Scientist: How does a nanobody grip a helical surface where greasy methionines and leucines sit right beside charged glutamates? The target is a DUF2007 domain-containing protein, and both chains are numbered sequentially, without antibody numbering.

Target: MWVDFKKAPNLMIAEMWKELLEGEGLPTQLLPEGHILSWGEQIPYRIMVPRGREHVAEEILRKL

Starting nanobody: QVQLQESGGGLVQAGGSLRLSCAASGRTSGIRAMGWFRQAPGKEREFVAAILLKSGNTKYVDSVKGRFTISRDNSKNTVYLEMNSLKPEDTAVYYCGAWRFIRDGDDLIVVVDYWGQGTQVTVSS

A model of the two together, with the target as the first chain:
């Protein structure tokens, strides 16, 4: 039910994306990129939004 | 425009403590995080600590974990860096930075969009 929307270079940047999107009412999940055994805060993160709600995410960005 | 004003730097002996402050003024509403970088002579500016202004979540470079604490006072648009157990290798100019979303062509990215002028921290043996 979740699709990739953006990538962030680390967890801190990913958290800023999540705060932006959820502040506008769009649920957001963060998943680390790569193998589960390599997970940490200094690796890229996938910023995920609900399937079918991508246009909401795009509208939030457009209004910035 | 946003202006960042650092204060609290100085000279201290190893093992000592300092508390840095960074006050943001101007159009601050778009700032998502604030934090600190440092630059020693002849070296690249390096990340030290940051705090997400909405959630309060914090991040530190490994070399300062357990010694430095970042905090915020959103009512004053101010962040603080409490530096304890200082070492000579912490000697640097400390810069306050603010993260914001900016447009880069068709993309939107998160960058440090504003910098302070820096405050010198010198830790003597």
């Amino acid at each position: 039910m979740w699709v990739d929307f953006k990538k962030a270079p680390n967890l801190m940047i990913a958290e800023m994306w999540k705060e932006l999107l959820e502040g506008e009412g769009l649920p957001t999940q963060l998943l680390p990129e790569g193998h589960i055994l390599s997970w940490g805060e200094q690796i890229p993160y996938r910023i995920m939004v609900p399937r079918g709600r991508e246009h909401v995410a795009e509208e939030i960005l457009r209004k910035l | 425009q946003v202006q960042l004003q650092e204060s609290g730097g100085g000279l201290v002996q190893a093992g000592g403590s300092l508390r840095l402050s960074c006050a943001a003024s101007g159009r601050t509403s778009g700032i998502r995080a604030m934090g600190w970088f440092r630059q020693a002579p002849g070296k690249e500016r390096e990340f030290v600590a940051a705090i997400l202004l909405k959630s309060g979540n914090t991040k530190y470079v490994d070399s300062v974990k357990g010694r430095f604490t970042i905090s915020r006072d959103n009512s004053k648009n101010t962040v603080y860096l409490e530096m304890n157990s200082l070492k000579p290798e912490d000697t640097a100019v400390y810069y306050c930075g603010a993260w914001r979303f900016i447009r880069d062509g068709d993309d939107l990215i998160v960058v440090v969009d504003y910098w302070g002028q820096g405050t010198q921290v010198t830790v003597s043996s």

Colleague: It must cover the hydrophobic side chains without leaving buried charges unpaired. Nothing here is measured in a lab: the structures and the effect of every mutation are computed.

Scientist: The binder's L52, in CDR2, touches target M12, E15, M16 and E19. In CDR3, F101 covers target M16, W17, L20 and L64, and L108 meets W17, L61 and L64. What do L52→D, F101→I and L108→Y together do to affinity?

Colleague: They sharply reduce predicted affinity, leaving no reliable pose. Aspartate near two glutamates may be repelled, but the three effects can't be separated.

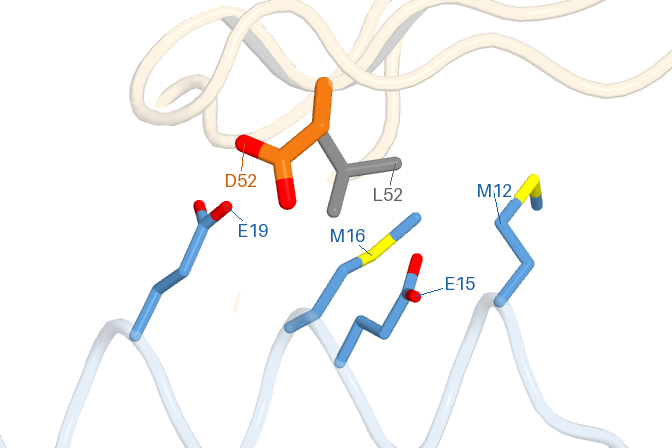
L52→D on the earlier pose near target M12, E15, M16 and E19, with the old side chain gray, the new one orange and target residues blue. Dashes in these pictures mark polar contacts in a single prediction; the text follows the consensus of the predictions, so the two can differ.

Scientist: Tell me whether R32→N affects binding. That CDR1 arginine rests on target M16.

Colleague: It doesn't appear to in the prediction. The pose shifts, asparagine grazes target L20 and L64, and binder K54 pairs with target E24. New contacts may offset those lost.

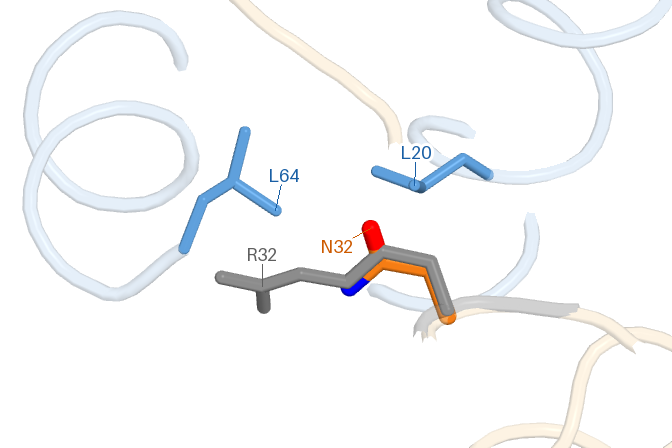
R32→N near target L20 and L64, with the old binder laid onto the new pose.

Scientist: R103 in CDR3 hydrogen-bonds to the backbone of target L61 and L64. Would R103→Q bind better or worse than the parent sequence?

Colleague: Neither; it is predicted to be about the same. In a shifted pose, glutamine hydrogen-bonds to target K6 and touches L61, so this edge seems to allow another polar arrangement.

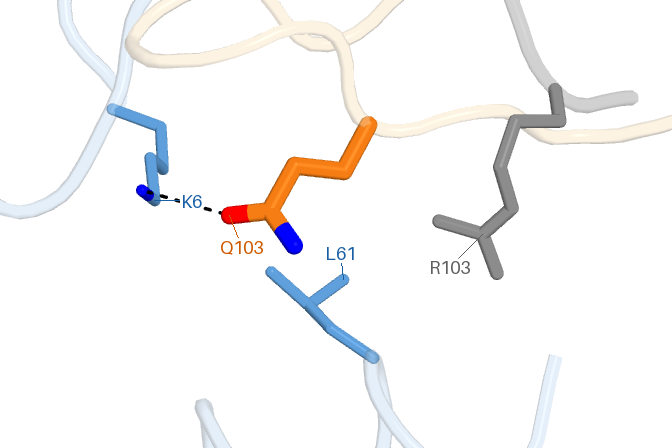
R103→Q near target K6 and L61, with the old binder laid onto the new pose.

Scientist: Is F101→V alone a stronger binder? It replaces the ring over target M16, W17, L20 and L64.

Colleague: No, it is predicted to be far weaker, with no dependable pose. Valine probably can't span that patch, and nothing in this parent sequence compensates.

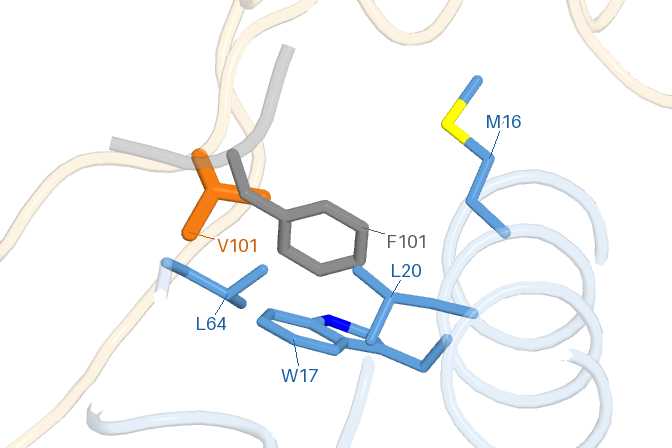
F101→V beside target M16, W17, L20 and L64.

Scientist: Predict the outcome of L108→I, where leucine meets target W17, L61 and L64.

Colleague: Complex formation is predicted to be favoured, and this mutant becomes the parent sequence. Isoleucine keeps W17 and L61, while binder R103 gains a hydrogen bond to the backbone of target R62, though binder K59 loses its salt bridge to target E41. The different branching may seat the loop better.

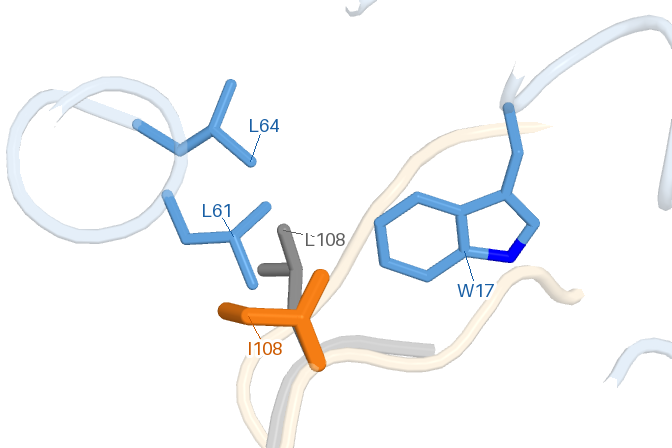
L108→I beside target W17, L61 and L64.

Scientist: Would F101→Y, R103→N and D107→G count as affinity-maturing? In CDR3, F101 covers the hydrophobic patch, R103 holds the target's C-terminal backbone, and D107 pairs with target K6.

Colleague: No, predicted affinity erodes badly, and no convincing pose emerges. Altering the ring and both charged contacts at once may be too much.

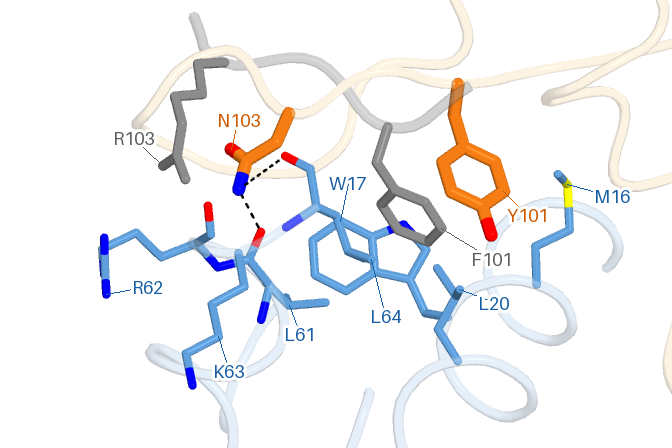
F101→Y and R103→N near target M16, W17, L20 and L61 through L64.

Scientist: S55 in CDR2 hydrogen-bonds to target E19. What does S55→A do to affinity?

Colleague: It reduces predicted affinity. Alanine touches E19 and bonds to it through the backbone, but has no hydroxyl for the carboxylate, a likely cost. Binder R103 also loses its bond to target L64.

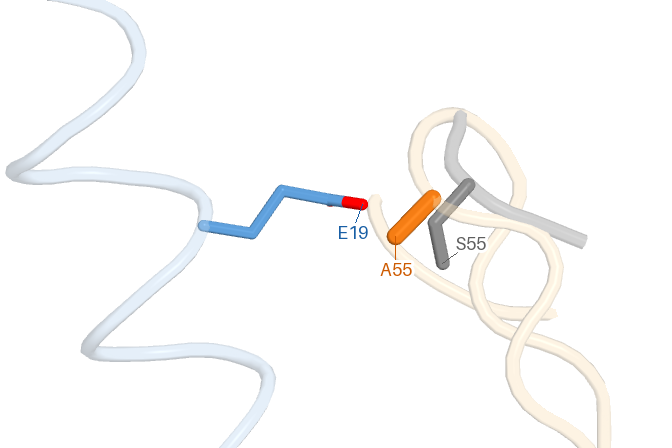
S55→A beside target E19.

Scientist: Tell me whether L52→I, F101→R and D107→P affect binding. L52 now lies against target E15, M16 and E19, F101 on the hydrophobic patch, and D107 against K6.

Colleague: They seem to: modelled binding weakens drastically, without a credible pose. A charge on the greasy patch or a proline constraining the loop could be responsible.

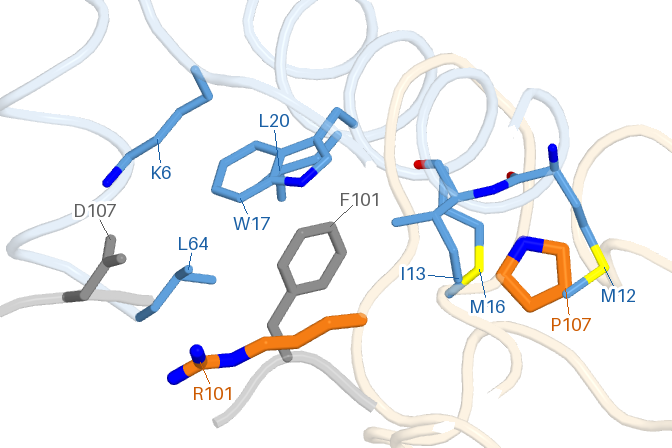
F101→R and D107→P on the earlier pose, near target K6, M16, W17, L20 and L64.

Scientist: Would L52→G, S55→T and I108→L bind better or worse? L52 and S55 share target E19, and I108 touches W17 and L61.

Colleague: Far worse than the parent sequence, by prediction. The pose moves: glycine hardly reaches E19, threonine hydrogen-bonds to it, and leucine lands on target M16, W17 and L20. Binder W99 loses target M12 and F101 loses W17, so the new contacts may come at the expense of central packing.

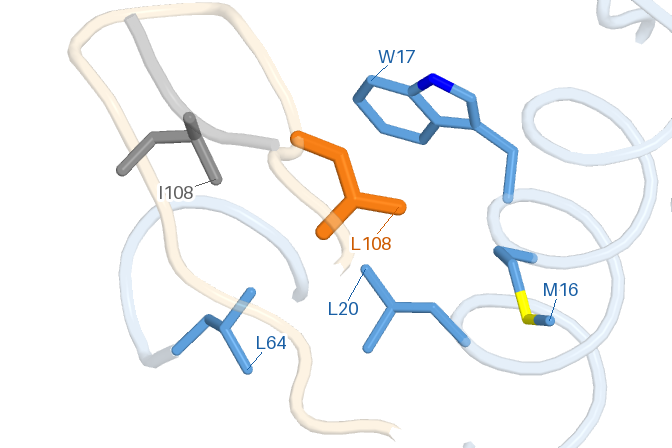
I108→L near target M16, W17, L20 and L64, with the old binder laid onto the new pose.

Scientist: K59 in CDR2 touches target M12 and now forms a salt bridge with E15. Is K59→W a stronger binder?

Colleague: Yes, it is predicted to be stronger, and it is carried forward. Tryptophan lies across target L11, M12, E15 and E41, while binder N57 gains a hydrogen bond to E15. Broad packing probably outweighs an exposed salt bridge, especially when the glutamate finds another partner.

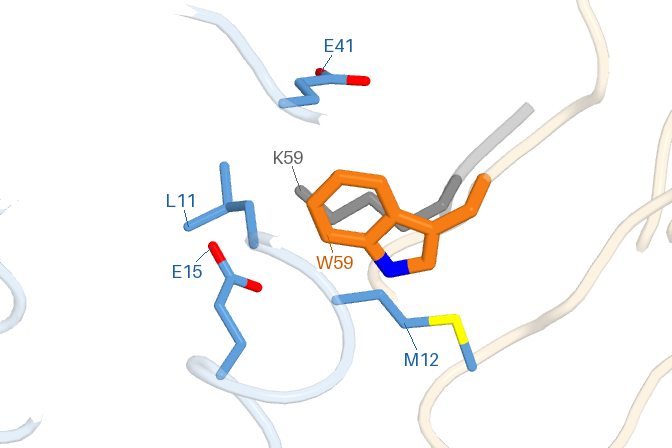
K59→W beside target L11, M12, E15 and E41.

Scientist: Predict the outcome of R32→W, N57→S and R100→A. R32 touches target M16, N57 bonds to E15, and R100 in CDR3 has no consistent contact.

Colleague: Complex formation is predicted to be favoured, so all three join the parent sequence. Tryptophan settles on target E19 and L20, serine keeps the E15 bond, and alanine makes no lasting contact. Added aromatic packing is plausible, but no mutation can be credited alone.

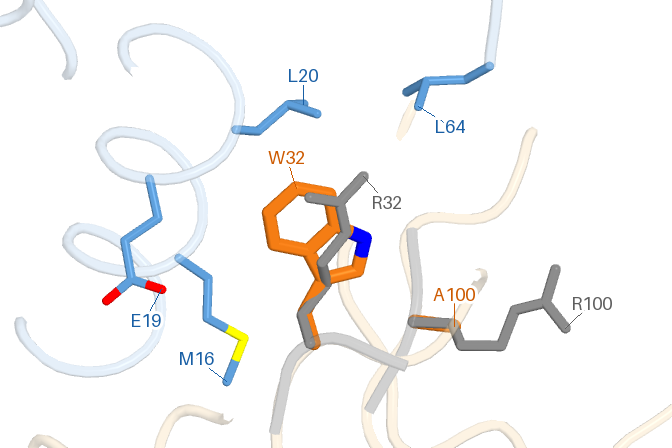
R32→W and R100→A near target M16, E19, L20 and L64.

Scientist: W99 in CDR3 sits on target M12 and M16. Would W99→M be affinity-maturing?

Colleague: No, it erodes predicted affinity. Methionine touches the same pair, but binder A50, S57 and V110 lose contacts with target M12, E15 and W17, respectively. The rigid ring may organize its neighbours.

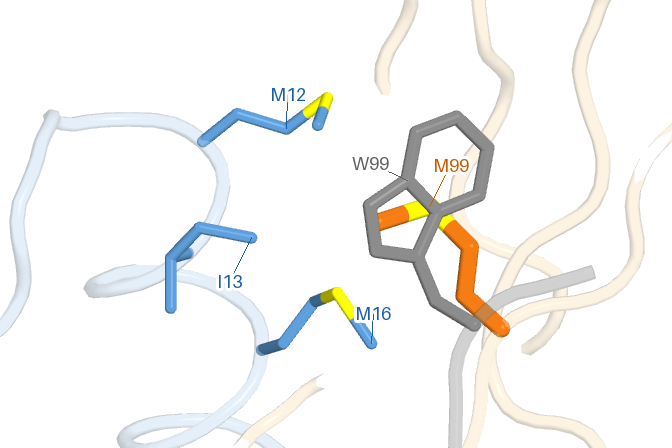
W99→M beside target M12, I13 and M16.

Scientist: G30 in CDR1 has no persistent target contact. What does G30→S do to affinity?

Colleague: It leaves predicted affinity alone, probably because serine also stays clear of the interface. The parent sequence stands.

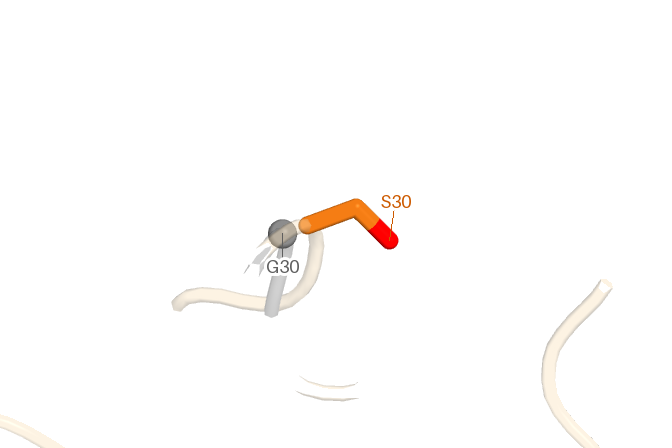
G30→S, with no target residue close enough to draw.

Scientist: Tell me whether F101→P affects binding. The ring still covers target M16, W17, L20 and L64.

Colleague: It doesn't appear to in the prediction, though the parent sequence keeps phenylalanine. Proline makes no stable contact, but binder W32 takes over target M16, W17 and L64. That substitute ring was absent from the valine mutant, which may explain the difference.

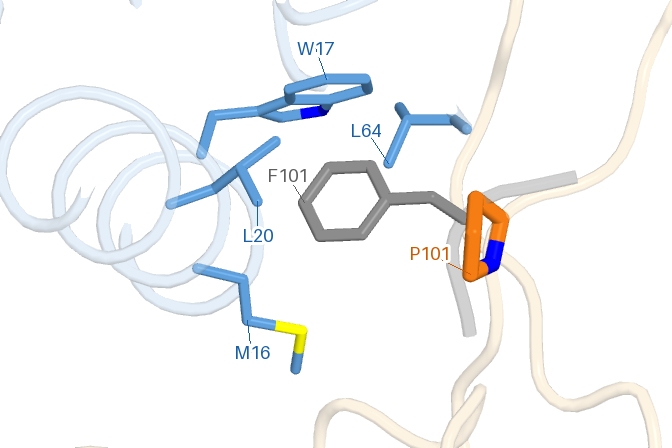
F101→P near target M16, W17, L20 and L64.

Scientist: Would A33→I, S55→K and W59→H bind better or worse? A33 in CDR1 just brushes target M16, S55 bonds to E19, and W59 spans L11, M12, E15 and E41.

Colleague: Much worse, according to the prediction. The pose shifts, with isoleucine on target M12 and M16, lysine against E19 and bonded through the backbone, and histidine over at target W39. Losing the tryptophan's coverage may contribute, as may crowding at position 33.

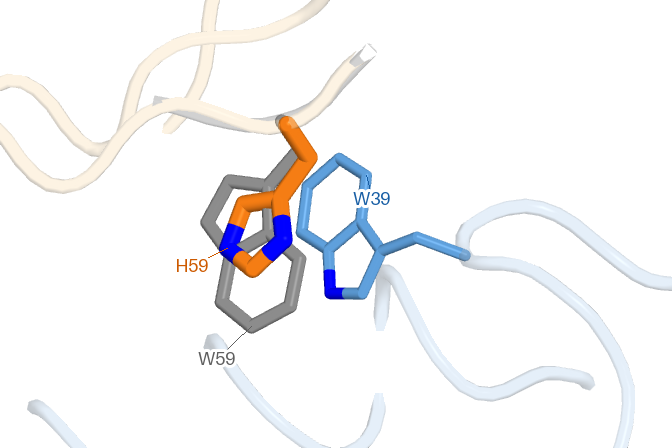
W59→H near target W39, with the old binder laid onto the new pose.

Scientist: Is the mutant with W32→F, R103→K and I108→V stronger? W32 touches target E19 and L20, R103 the backbone of L61 and L64, and I108 touches W17 and L61.

Colleague: No, it is predicted to be far weaker, with no trustworthy pose. Each mutation is conservative but shrinks the side chain, so small losses may add up.

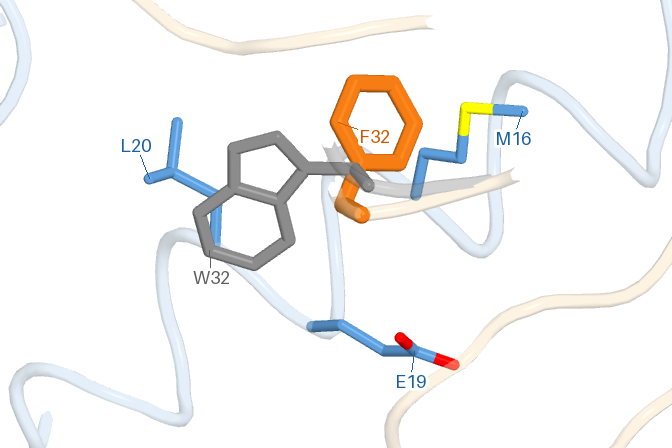
W32→F on the earlier pose, near target M16, E19 and L20.

Scientist: Predict the outcome of restoring the starting residues with W32→R, W59→K and I108→L. These positions currently cover target L20, the area around M12, and W17, respectively.

Colleague: Complex formation is predicted to be strongly disfavoured. Arginine returns to M16, lysine only skims target L11 and E41, and leucine has no steady partner. Lost packing is the likely cause.

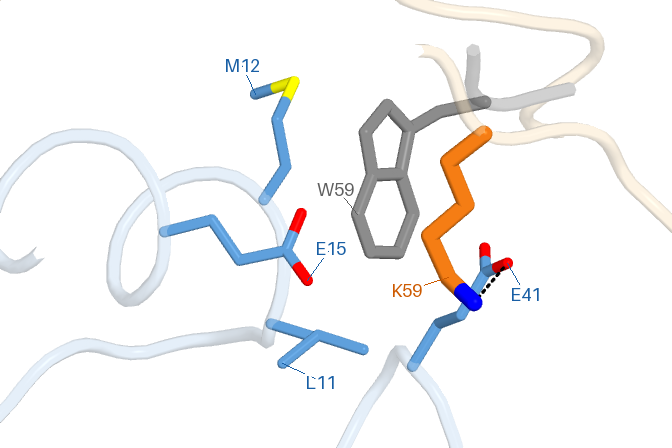
W59→K near target L11, M12, E15 and E41.

Scientist: Would W59→K alone, replacing the ring on target L11, M12, E15 and E41, be affinity-maturing?

Colleague: No, predicted affinity erodes severely. Lysine regains the E15 salt bridge but not the packing, and binder L52, S57 and D107 lose contacts too. This mutation suffices for a large loss, suggesting that the ring steadies the wider interface.

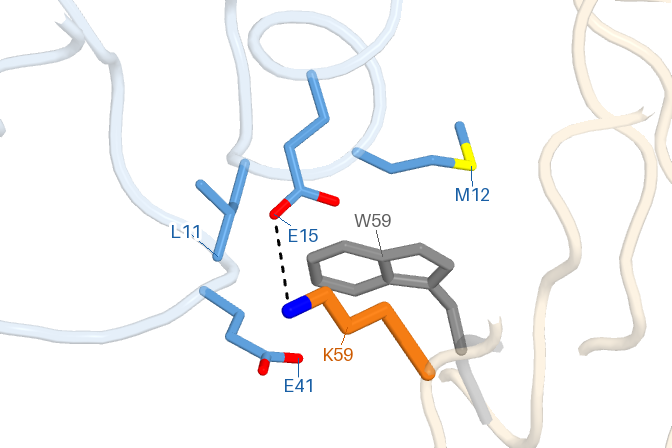
W59→K on its own, beside target L11, M12, E15 and E41.

Scientist: What do L52→S, F101→W and D107→G do to affinity? L52 touches target E15, M16 and E19, F101 the hydrophobic patch, and D107 pairs with K6.

Colleague: They greatly reduce predicted affinity, and no pose is reliable. Lost leucine packing, an oversized ring or the missing salt bridge could each contribute.

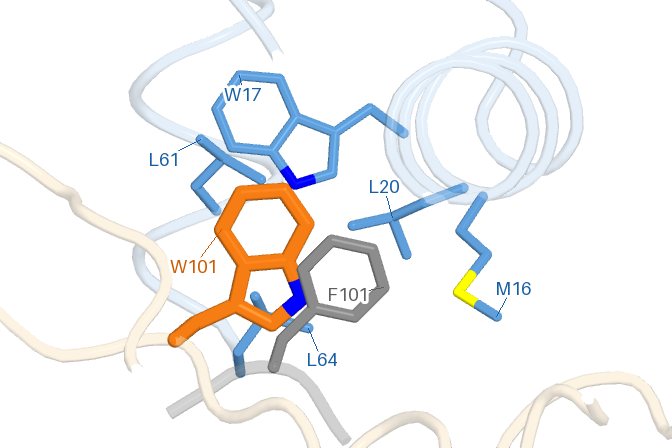
F101→W near target M16, W17, L20, L61 and L64.

Scientist: Which design comes out best?

Colleague: The one carrying R32→W, N57→S, K59→W, R100→A and L108→I. It is predicted to bind far better than the start, with a confidently modelled interface.

Final nanobody: QVQLQESGGGLVQAGGSLRLSCAASGRTSGIWAMGWFRQAPGKEREFVAAILLKSGSTWYVDSVKGRFTISRDNSKNTVYLEMNSLKPEDTAVYYCGAWAFIRDGDDIIVVVDYWGQGTQVTVSS

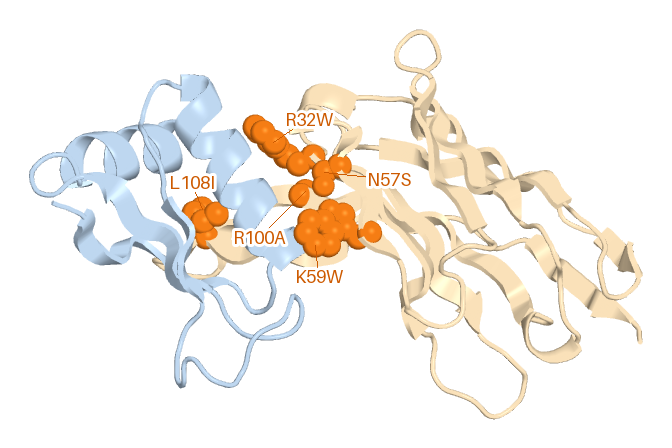
The final complex, with the target pale blue, the binder pale orange and side chains that differ from the start as orange spheres.

Scientist: So what does this target want from a binder?

Colleague: The predictions favour broad aromatic cover: binder W59 over target L11 and M12, W99 over M12 and M16, and a ring over M16, W17 and L64, supplied by F101 or apparently by W32. Isoleucine suits position 108, against target W17 and L61. Around that core, they favour small hydrogen-bond donors, with binder S55 facing target E19 and S57 facing E15, while R103 can give way to glutamine. Binder L52 and D107 seem worth keeping, though neither is changed alone. Avoid trading W59 for a salt bridge, replacing W99 with a flexible chain, removing the S55 hydroxyl, or shrinking F101 with no other ring to cover its patch.